# A nanobody against an immunity protein 35 domain

The surface covered by this nanobody was largely helical and rich in aromatic side chains, with a neighboring strand and loop along its edge. It belongs to an immunity protein 35 domain-containing protein from Chitinophagaceae. Every structure and change in binding described here was predicted, and none was measured.

Target: MLNFEQAKVIALSKLKEIENEAKIRLAFFENDTLSFDYGWVFFYQSEEFVKTGDTQNMIGGNAPILIDKYDGNIYLTGTRKDIKEYVKIYSEFKKTWLS

Starting nanobody: QVQLVESGGGLVQAGGSLRLSCTASGRTSDILVMAWFRQAPGKERDRVSAISVIVGAKWYHDSVKGRFTISRDNAKNTVYLQMNSLKPEDTAVYYCAAGLQIPGKSEEYMDYWGQGTQVTVSS

Here is the predicted structure of the unmutated complex.
């Protein structure tokens, strides 16, 4: 089972992959990480938006990164639903199919 | 209403590979899970693999783990089952199913079913 620091390392590695594909510097909202029964959700945006709040730097398609603390798997959620809905859907799938 | 169409079945020698496809059409935005089931002659329909189409989490029955891979192409509303290292005991009709909820692993909780595609693995 991962602790938070281990999960953050995995999430940062994934963020780097997204950053490289998008050609845009990205950063987590460190204070907004969501904890739940099966892991954590990391929220990100362009680095400039995170630093400055300038809405001109906001990007779309920035699906929060879900890390499962039991198996270390990485999931991109989405931006079309409330994050709590994605967490509920994942948790139900984990309990039903993956347990 | 959702319609599911499977393709990619056929006859293959043991050790071979096949890739099944399942394309969803209709009101696909409400689908939460897509799964593959199979039914061998004289047996009950059994679970093979499932994917949460919203989050991408994947499940495999132990009998296929390491040999089969489930995946999804979001742009095509299509789920694939890549079947490698096939064995005669994999011979079955394979069914694609979709659920509007994730209540459990039972086929009774799947809301839509395809007509099935035959996979035959010869020794």
């Amino acid at each position: 089972m991962l602790n938070f620091e281990q999960a953050k390392v995995i999430a940062l590695s994934k963020l780097k992959e997204i950053e490289n594909e998008a050609k845009i510097r990205l950063a987590f909202f460190e204070n907004d990480t969501l904890s739940f029964d099966y892991g954590w959700v990391f929220f990100y945006q362009s680095e400039e938006f995170v630093k400055t709040g300038d809405t001109q730097n906001m990007i779309g398609g920035n699906a929060p990164i879900l890390i499962d603390k039991y198996d270390g798997n990485i999931y991109l959620t989405g931006t079309r639903k409330d994050i709590k809905e994605y967490v509920k859907i994942y948790s139900e799938f984990k309990k039903t199919w993956l347990s | 209403q959702v319609q599911l169409v499977e393709s990619g079945g056929g006859l293959v020698q043991a050790g071979g590979s096949l890739r099944l496809s399942c394309t969803a059409s209709g009101r696909t935005s409400d689908i939460l899970v897509m799964a593959w089931f199979r039914q061998a002659p004289g047996k009950e329909r059994d679970r093979v693999s499932a994917i949460s189409v919203i989050v991408g989490a994947k499940w495999y029955h132990d009998s296929v783990k390491g040999r089969f891979t489930i995946s999804r192409d979001n742009a095509k509303n299509t789920v694939y089952l890549q079947m490698n290292s096939l064995k005669p005991e994999d011979t079955a009709v394979y069914y694609c199913a979709a659920g509007l909820q994730i209540p459990g692993k039972s086929e009774e909780y799947m809301d839509y079913w395809g007509q099935g595609t035959q996979v035959t693995v010869s020794s």

Numbering is sequential along each chain, without an antibody scheme. Changed residues always belong to the nanobody. At the start, its CDR2 loop lay across target Tyr75, Tyr86, Ile89, Tyr90, Phe93, Trp97 and Leu98, and its Trp59 hydrogen-bonded to the backbone of Trp97.

## Around target Phe93 and Thr96

The first design combined A50S and I51R in CDR2. Ala50 had packed on target Phe93 and Trp97, while Ile51 only grazed Phe93. The pair scored far below the starting nanobody, which remained the working design. No reliable pose emerged. A hydroxyl against two aromatic rings or a charge at a normally inward-facing position could each have been costly.

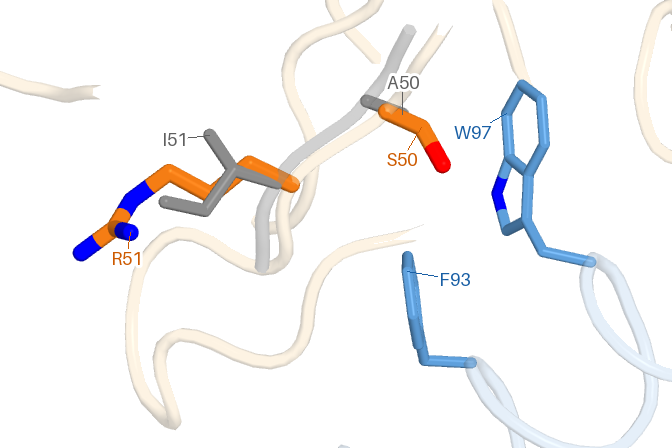
A50S and I51R by target Phe93 and Trp97, with old side chains gray, new ones orange and target residues blue. The close-ups each come from a single predicted structure, whose polar contacts are dashed; the text follows the consensus of the predictions, so the two can differ.

P103E replaced a CDR3 proline that lightly touched target Thr96. The change was computed to be strongly favorable and entered the working design. Glu103 touched Thr96 just as lightly, so the contacts did not explain the gain. A freer loop backbone or a better-solvated surface may have contributed.

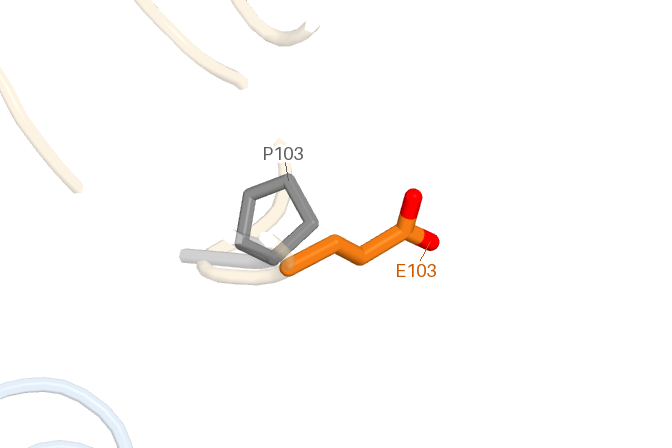
P103E, with no target residue close enough to be drawn.

S52Y in CDR2 came with I102E in CDR3. Ser52 had rested on target Phe93; Ile102 had packed on Glu92, Phe93 and Thr96, with a backbone hydrogen bond to Thr96. This design scored far below the working design, and its placement was uncertain. Tyrosine may have crowded Phe93, or glutamate may have traded nonpolar packing for repulsion from Glu92.

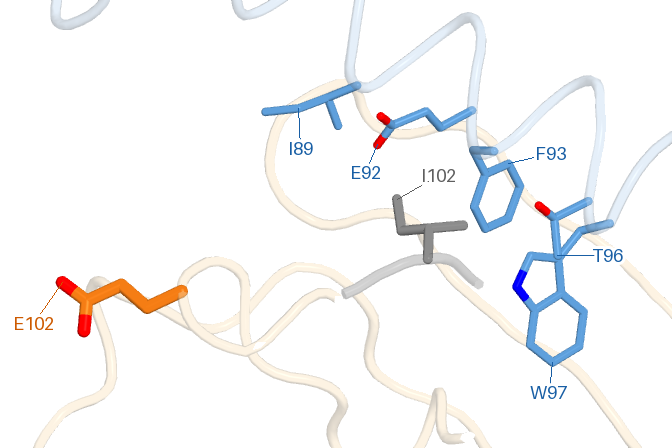
I102E laid onto the earlier design's pose, near target Glu92, Phe93 and Thr96.

## The CDR2 tip and its neighbors

V55I added one carbon to a side chain that lay against target Tyr75, Ile89 and Tyr90. It scored above the working design and was kept. Ile55 packed on Thr77 and Tyr90, while the nanobody's Val33 lost its packing on Phe93. The longer branched side chain probably filled the space between strand and helix better, although later models placed it against Tyr75 instead of Thr77.

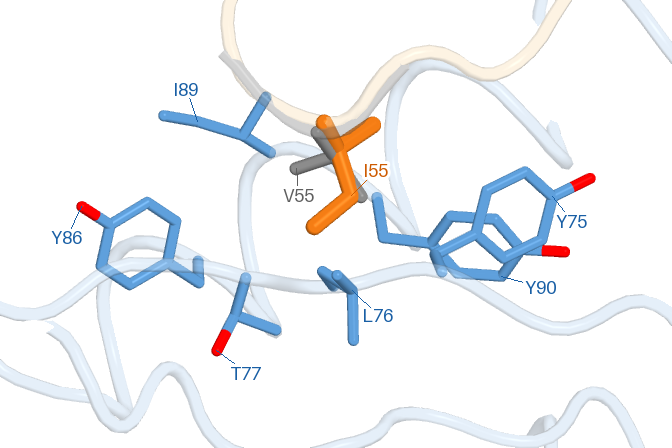
V55I among target Tyr75, Thr77, Ile89 and Tyr90.

Next came L32Y in CDR1 and K58P in CDR2. Leu32 had brushed target Ile89, and Lys58 had brushed Phe93 and Leu98. Together they were computed to be strongly unfavorable. Tyr32 found no stable contact, and Pro58 only skimmed Tyr75 and Phe93. Nanobody Val33 regained Phe93, but Ile102 lost its packing on Thr96 and Lys105 its packing on Trp97. Proline may have distorted the CDR2 strand, though its effect was not separated from the tyrosine's.

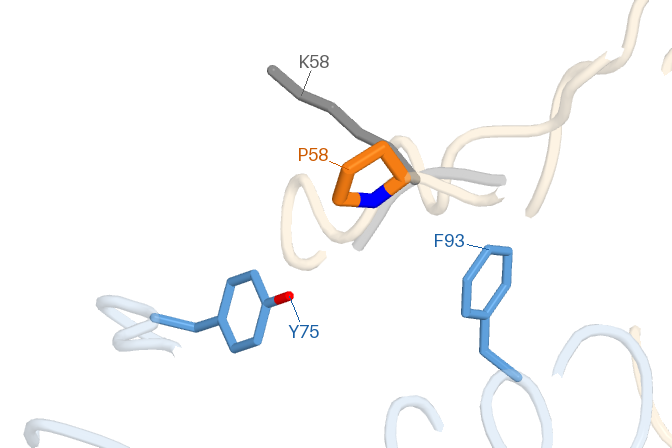
K58P near target Tyr75 and Phe93.

## Along the helix from Tyr90 to Trp97

K105P changed a CDR3 lysine that packed on target Trp97. The design scored below the working design. Pro105 made only a faint contact with Thr96, and new packing of nanobody Val33 on Phe93 and Ala35 on Trp97 did not compensate. Proline probably lacked the reach to cover the indole ring.

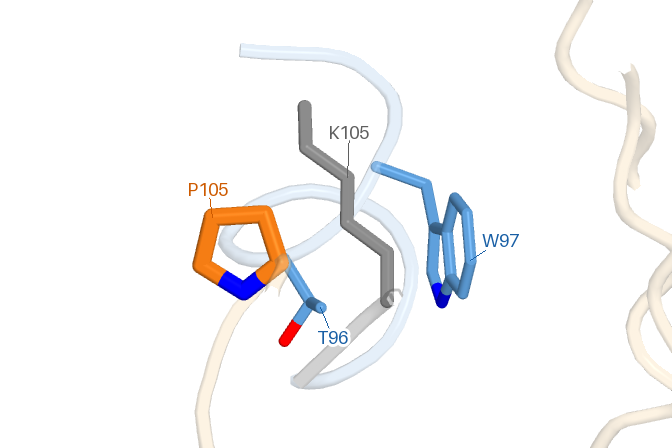
K105P beside target Thr96 and Trp97.

A57Y and I102W placed aromatic rings in CDR2 and CDR3. Ala57 had sat against target Tyr75, Tyr90 and Phe93, and Ile102 against Glu92, Phe93 and Thr96. The result was computed to be strongly unfavorable. No dependable pose was found, suggesting that at least one ring was too large for its site.

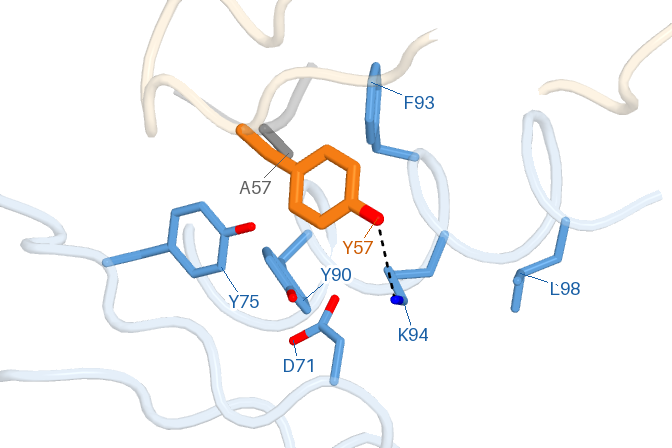
A57Y among target Tyr75, Tyr90, Phe93 and Lys94.

K105R and M110F altered two CDR3 residues that both packed on target Trp97. The pair scored above the working design, and both were carried forward. Arg105 covered Thr96 as well as Trp97, and Phe110 stayed on Trp97, which nanobody Val33 no longer packed on. A flat guanidinium group and a phenyl ring are both plausible partners for an indole, but the gain could not be assigned to either alone.

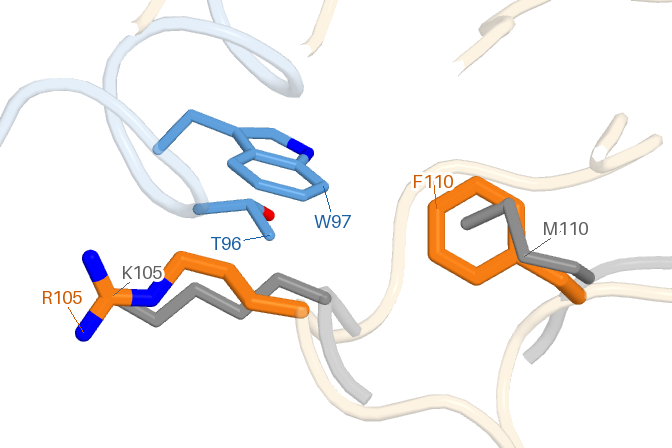
K105R and M110F against target Thr96 and Trp97.

G104D gave a side chain to a CDR3 glycine that had only slight contact with target Thr96 and Trp97. It was computed to be unfavorable. Asp104 grazed Thr96 alone, and neighboring Arg105 lost its packing on that residue. The loop may have needed glycine's flexibility to present the arginine.

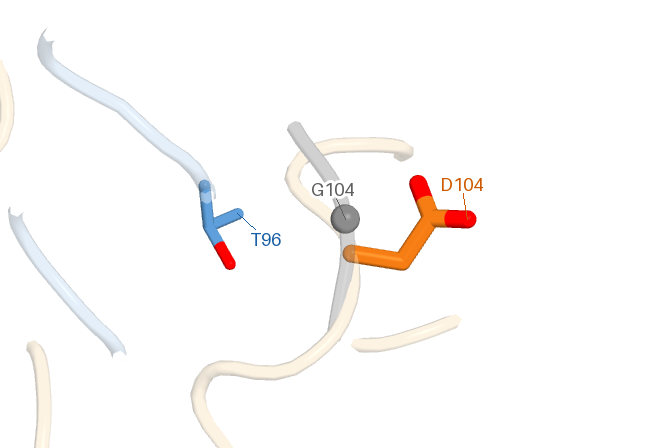
G104D next to target Thr96.

Another design joined A57L and G104Q. Ala57 had packed on target Tyr75, Tyr90 and Phe93, while Gly104 skimmed Thr96 and Trp97. It scored far below the working design. Leu57 kept alanine's partners and added Lys94, whereas Gln104 remained peripheral.

Elsewhere, nanobody Trp59 gained Phe93 and Ile102 gained Ile89, but Ala50 lost Phe93 and Ile54 lost Lys81. The backbone hydrogen bond of Ile102 moved from Thr96 to Trp97. These shifts suggested that the added bulk had reseated the nanobody less comfortably.

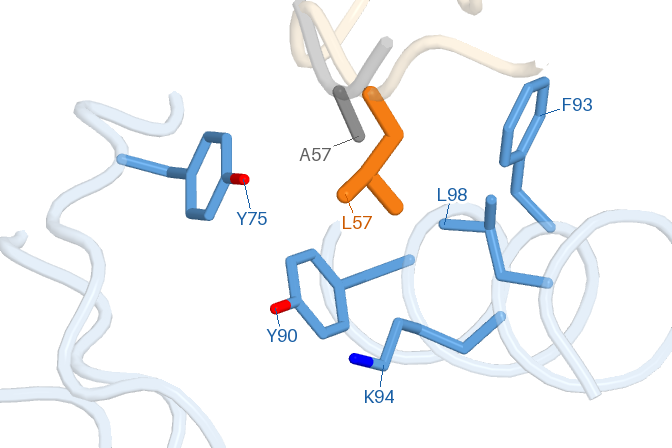
A57L near target Tyr75, Tyr90, Phe93 and Lys94.

I102L moved the branch of the CDR3 side chain lying on target Glu92, Phe93 and Thr96. Its computed effect was about neutral, and Ile102 stayed. Leu102 packed on Ile89, Glu92 and Phe93 and preserved the backbone hydrogen bond to Thr96. Nanobody Val33 gained Trp97, while Ala50 lost Phe93 and Arg105 lost Thr96. Either aliphatic shape seemed to suit this stretch of helix.

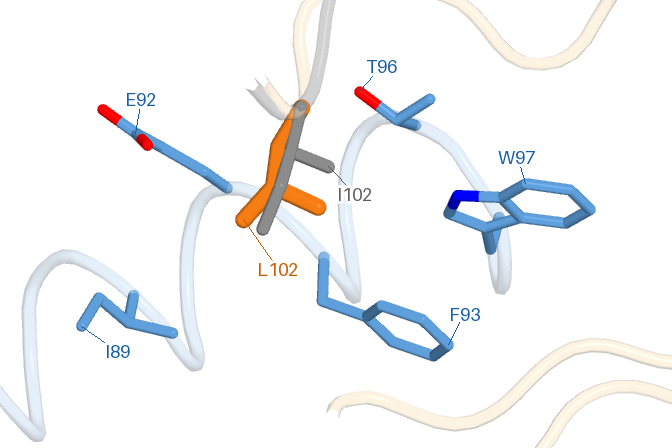
I102L along target Ile89, Glu92, Phe93 and Thr96.

## Target Tyr75 and the adjoining helix face

V33F in CDR1 was paired with G56T in CDR2. Val33 had been in marginal contact with target Phe93 and Trp97, and Gly56 with Tyr75. The combination was computed to be strongly unfavorable and gave no trustworthy pose. The new ring may have lacked room, or threonine may have strained a turn that relied on glycine.

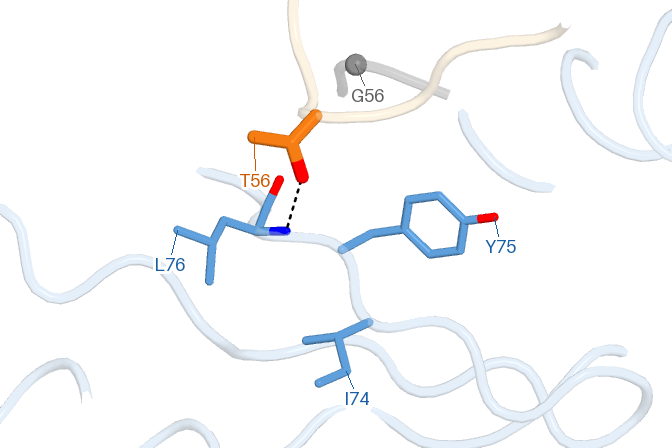
G56T beside target Ile74, Tyr75 and Leu76.

A57F, made alone, replaced the methyl group nestled among target Tyr75, Tyr90 and Phe93. It scored far below the working design. The nanobody could not be placed with confidence. Here the loss belonged to position 57, where three target rings apparently left no room for a fourth.

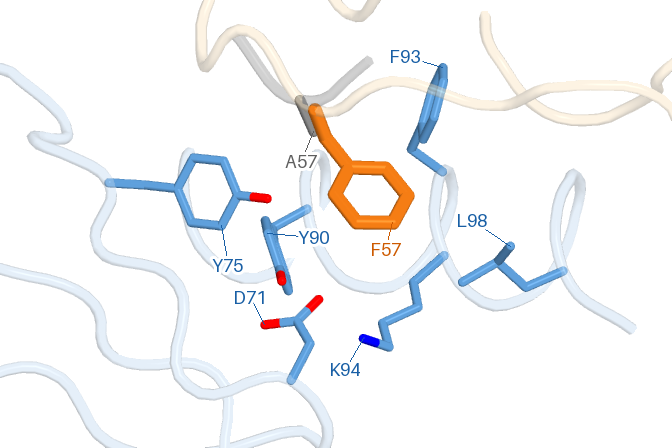
A57F among target Tyr75, Tyr90 and Phe93.

K58F and R105A were made together. Lys58 had grazed target Phe93 and Leu98, and Arg105 had packed on Thr96 and Trp97. This pair was computed to be strongly unfavorable. Phe58 stayed as peripheral as the lysine, and Ala105 retained only Trp97. Reduced coverage of the helix was one possible cause, but the phenylalanine could also have contributed.

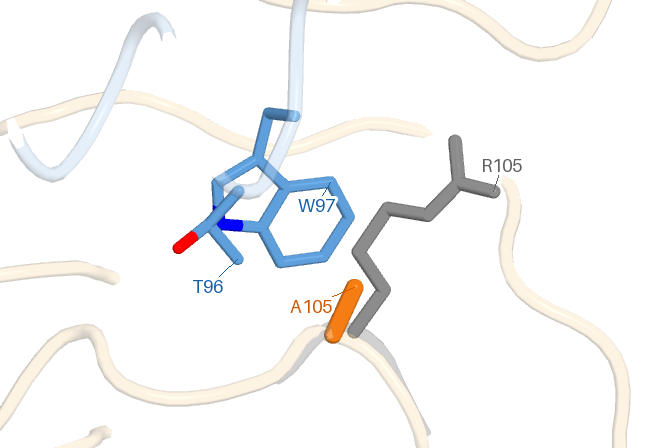
R105A by target Thr96 and Trp97.

K58Y changed only that CDR2 lysine, with its light touch on target Phe93 and Leu98. The design scored below the working design. Tyr58 made the same faint contacts, which left the loss unexplained.

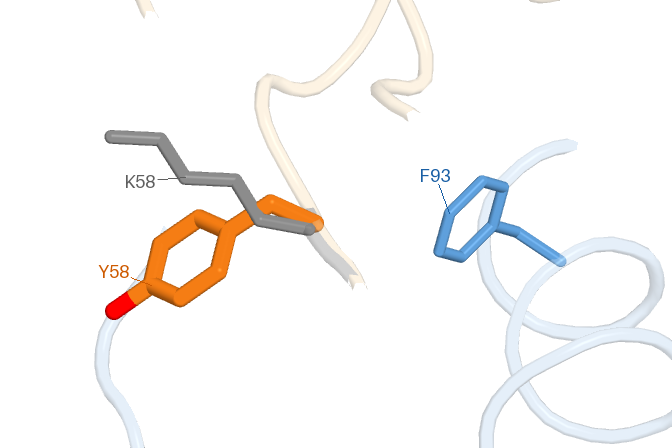
K58Y near target Phe93.

I55V restored the original valine and came with R105L. Ile55 had packed on target Tyr75 and Tyr90, and Arg105 on Thr96 and Trp97. The design scored far below the working design, with no convincing pose. Valine had supported a pose earlier, so suspicion fell on Leu105 or on the combination.

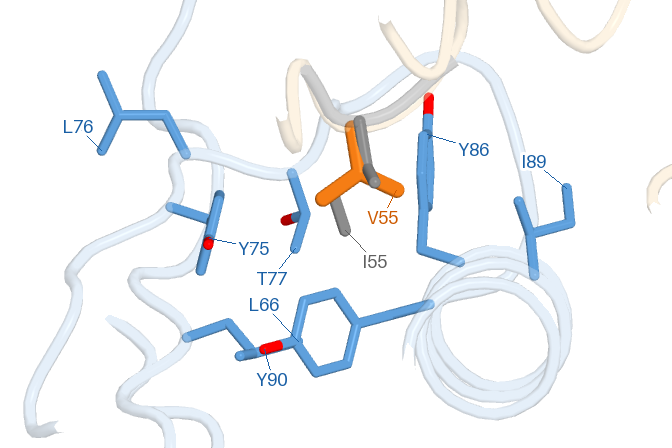
I55V near target Tyr75, Thr77, Ile89 and Tyr90.

A57L was also made by itself, enlarging the alanine that contacted target Tyr75, Tyr90 and Phe93. It was computed to be unfavorable. Leu57 again added Lys94, while nanobody Trp59 gained Phe93 and Ala50 lost it. Leucine probably overfilled the site despite its extra contact. The loss was smaller than with G104Q present, suggesting that the glutamine had carried its own cost.

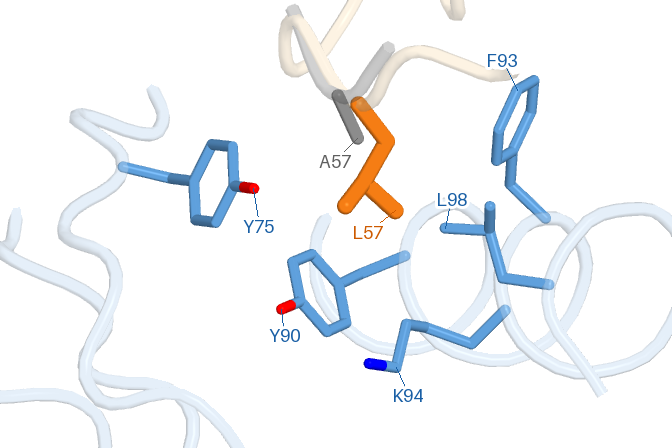
A57L against target Tyr75, Tyr90, Phe93 and Lys94.

## What the target wants

The best design carried V55I, P103E, K105R and M110F. It scored far above the starting nanobody, and its interface was predicted with confidence.

Final nanobody: QVQLVESGGGLVQAGGSLRLSCTASGRTSDILVMAWFRQAPGKERDRVSAISVIIGAKWYHDSVKGRFTISRDNAKNTVYLQMNSLKPEDTAVYYCAAGLQIEGRSEEYFDYWGQGTQVTVSS

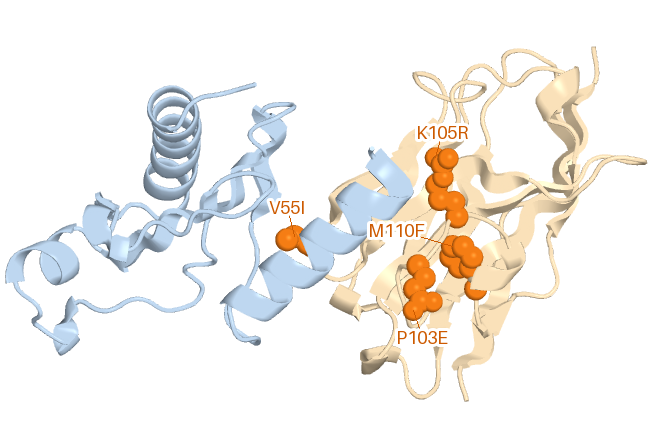
The final complex, with the target pale blue, the nanobody pale orange and the changed side chains as orange spheres.

The predictions favored close coverage of target Phe93 and Trp97. On the nanobody, small Ala50 and Ser52 sat against Phe93, while Arg47, Ala50, Trp59, Arg105 and Phe110 surrounded Trp97. Arg105 and Phe110 were favored as a pair. Branched aliphatic side chains suited the flanks: Ile54 on target Lys81, Tyr86 and Ile89, Ile55 on Tyr75 and Tyr90, and isoleucine or leucine at 102 along the helix. Backbone hydrogen bonds linked Trp59 to target Trp97 and Ile102 to Thr96. Glutamate at 103 gave the largest predicted step up, despite minimal contact.

The predictions argued against anything bulkier than alanine at 57, replacing Gly104, proline at 105, and trading Lys58 for a ring. The other unfavorable changes came only in pairs, so their individual costs remained unknown.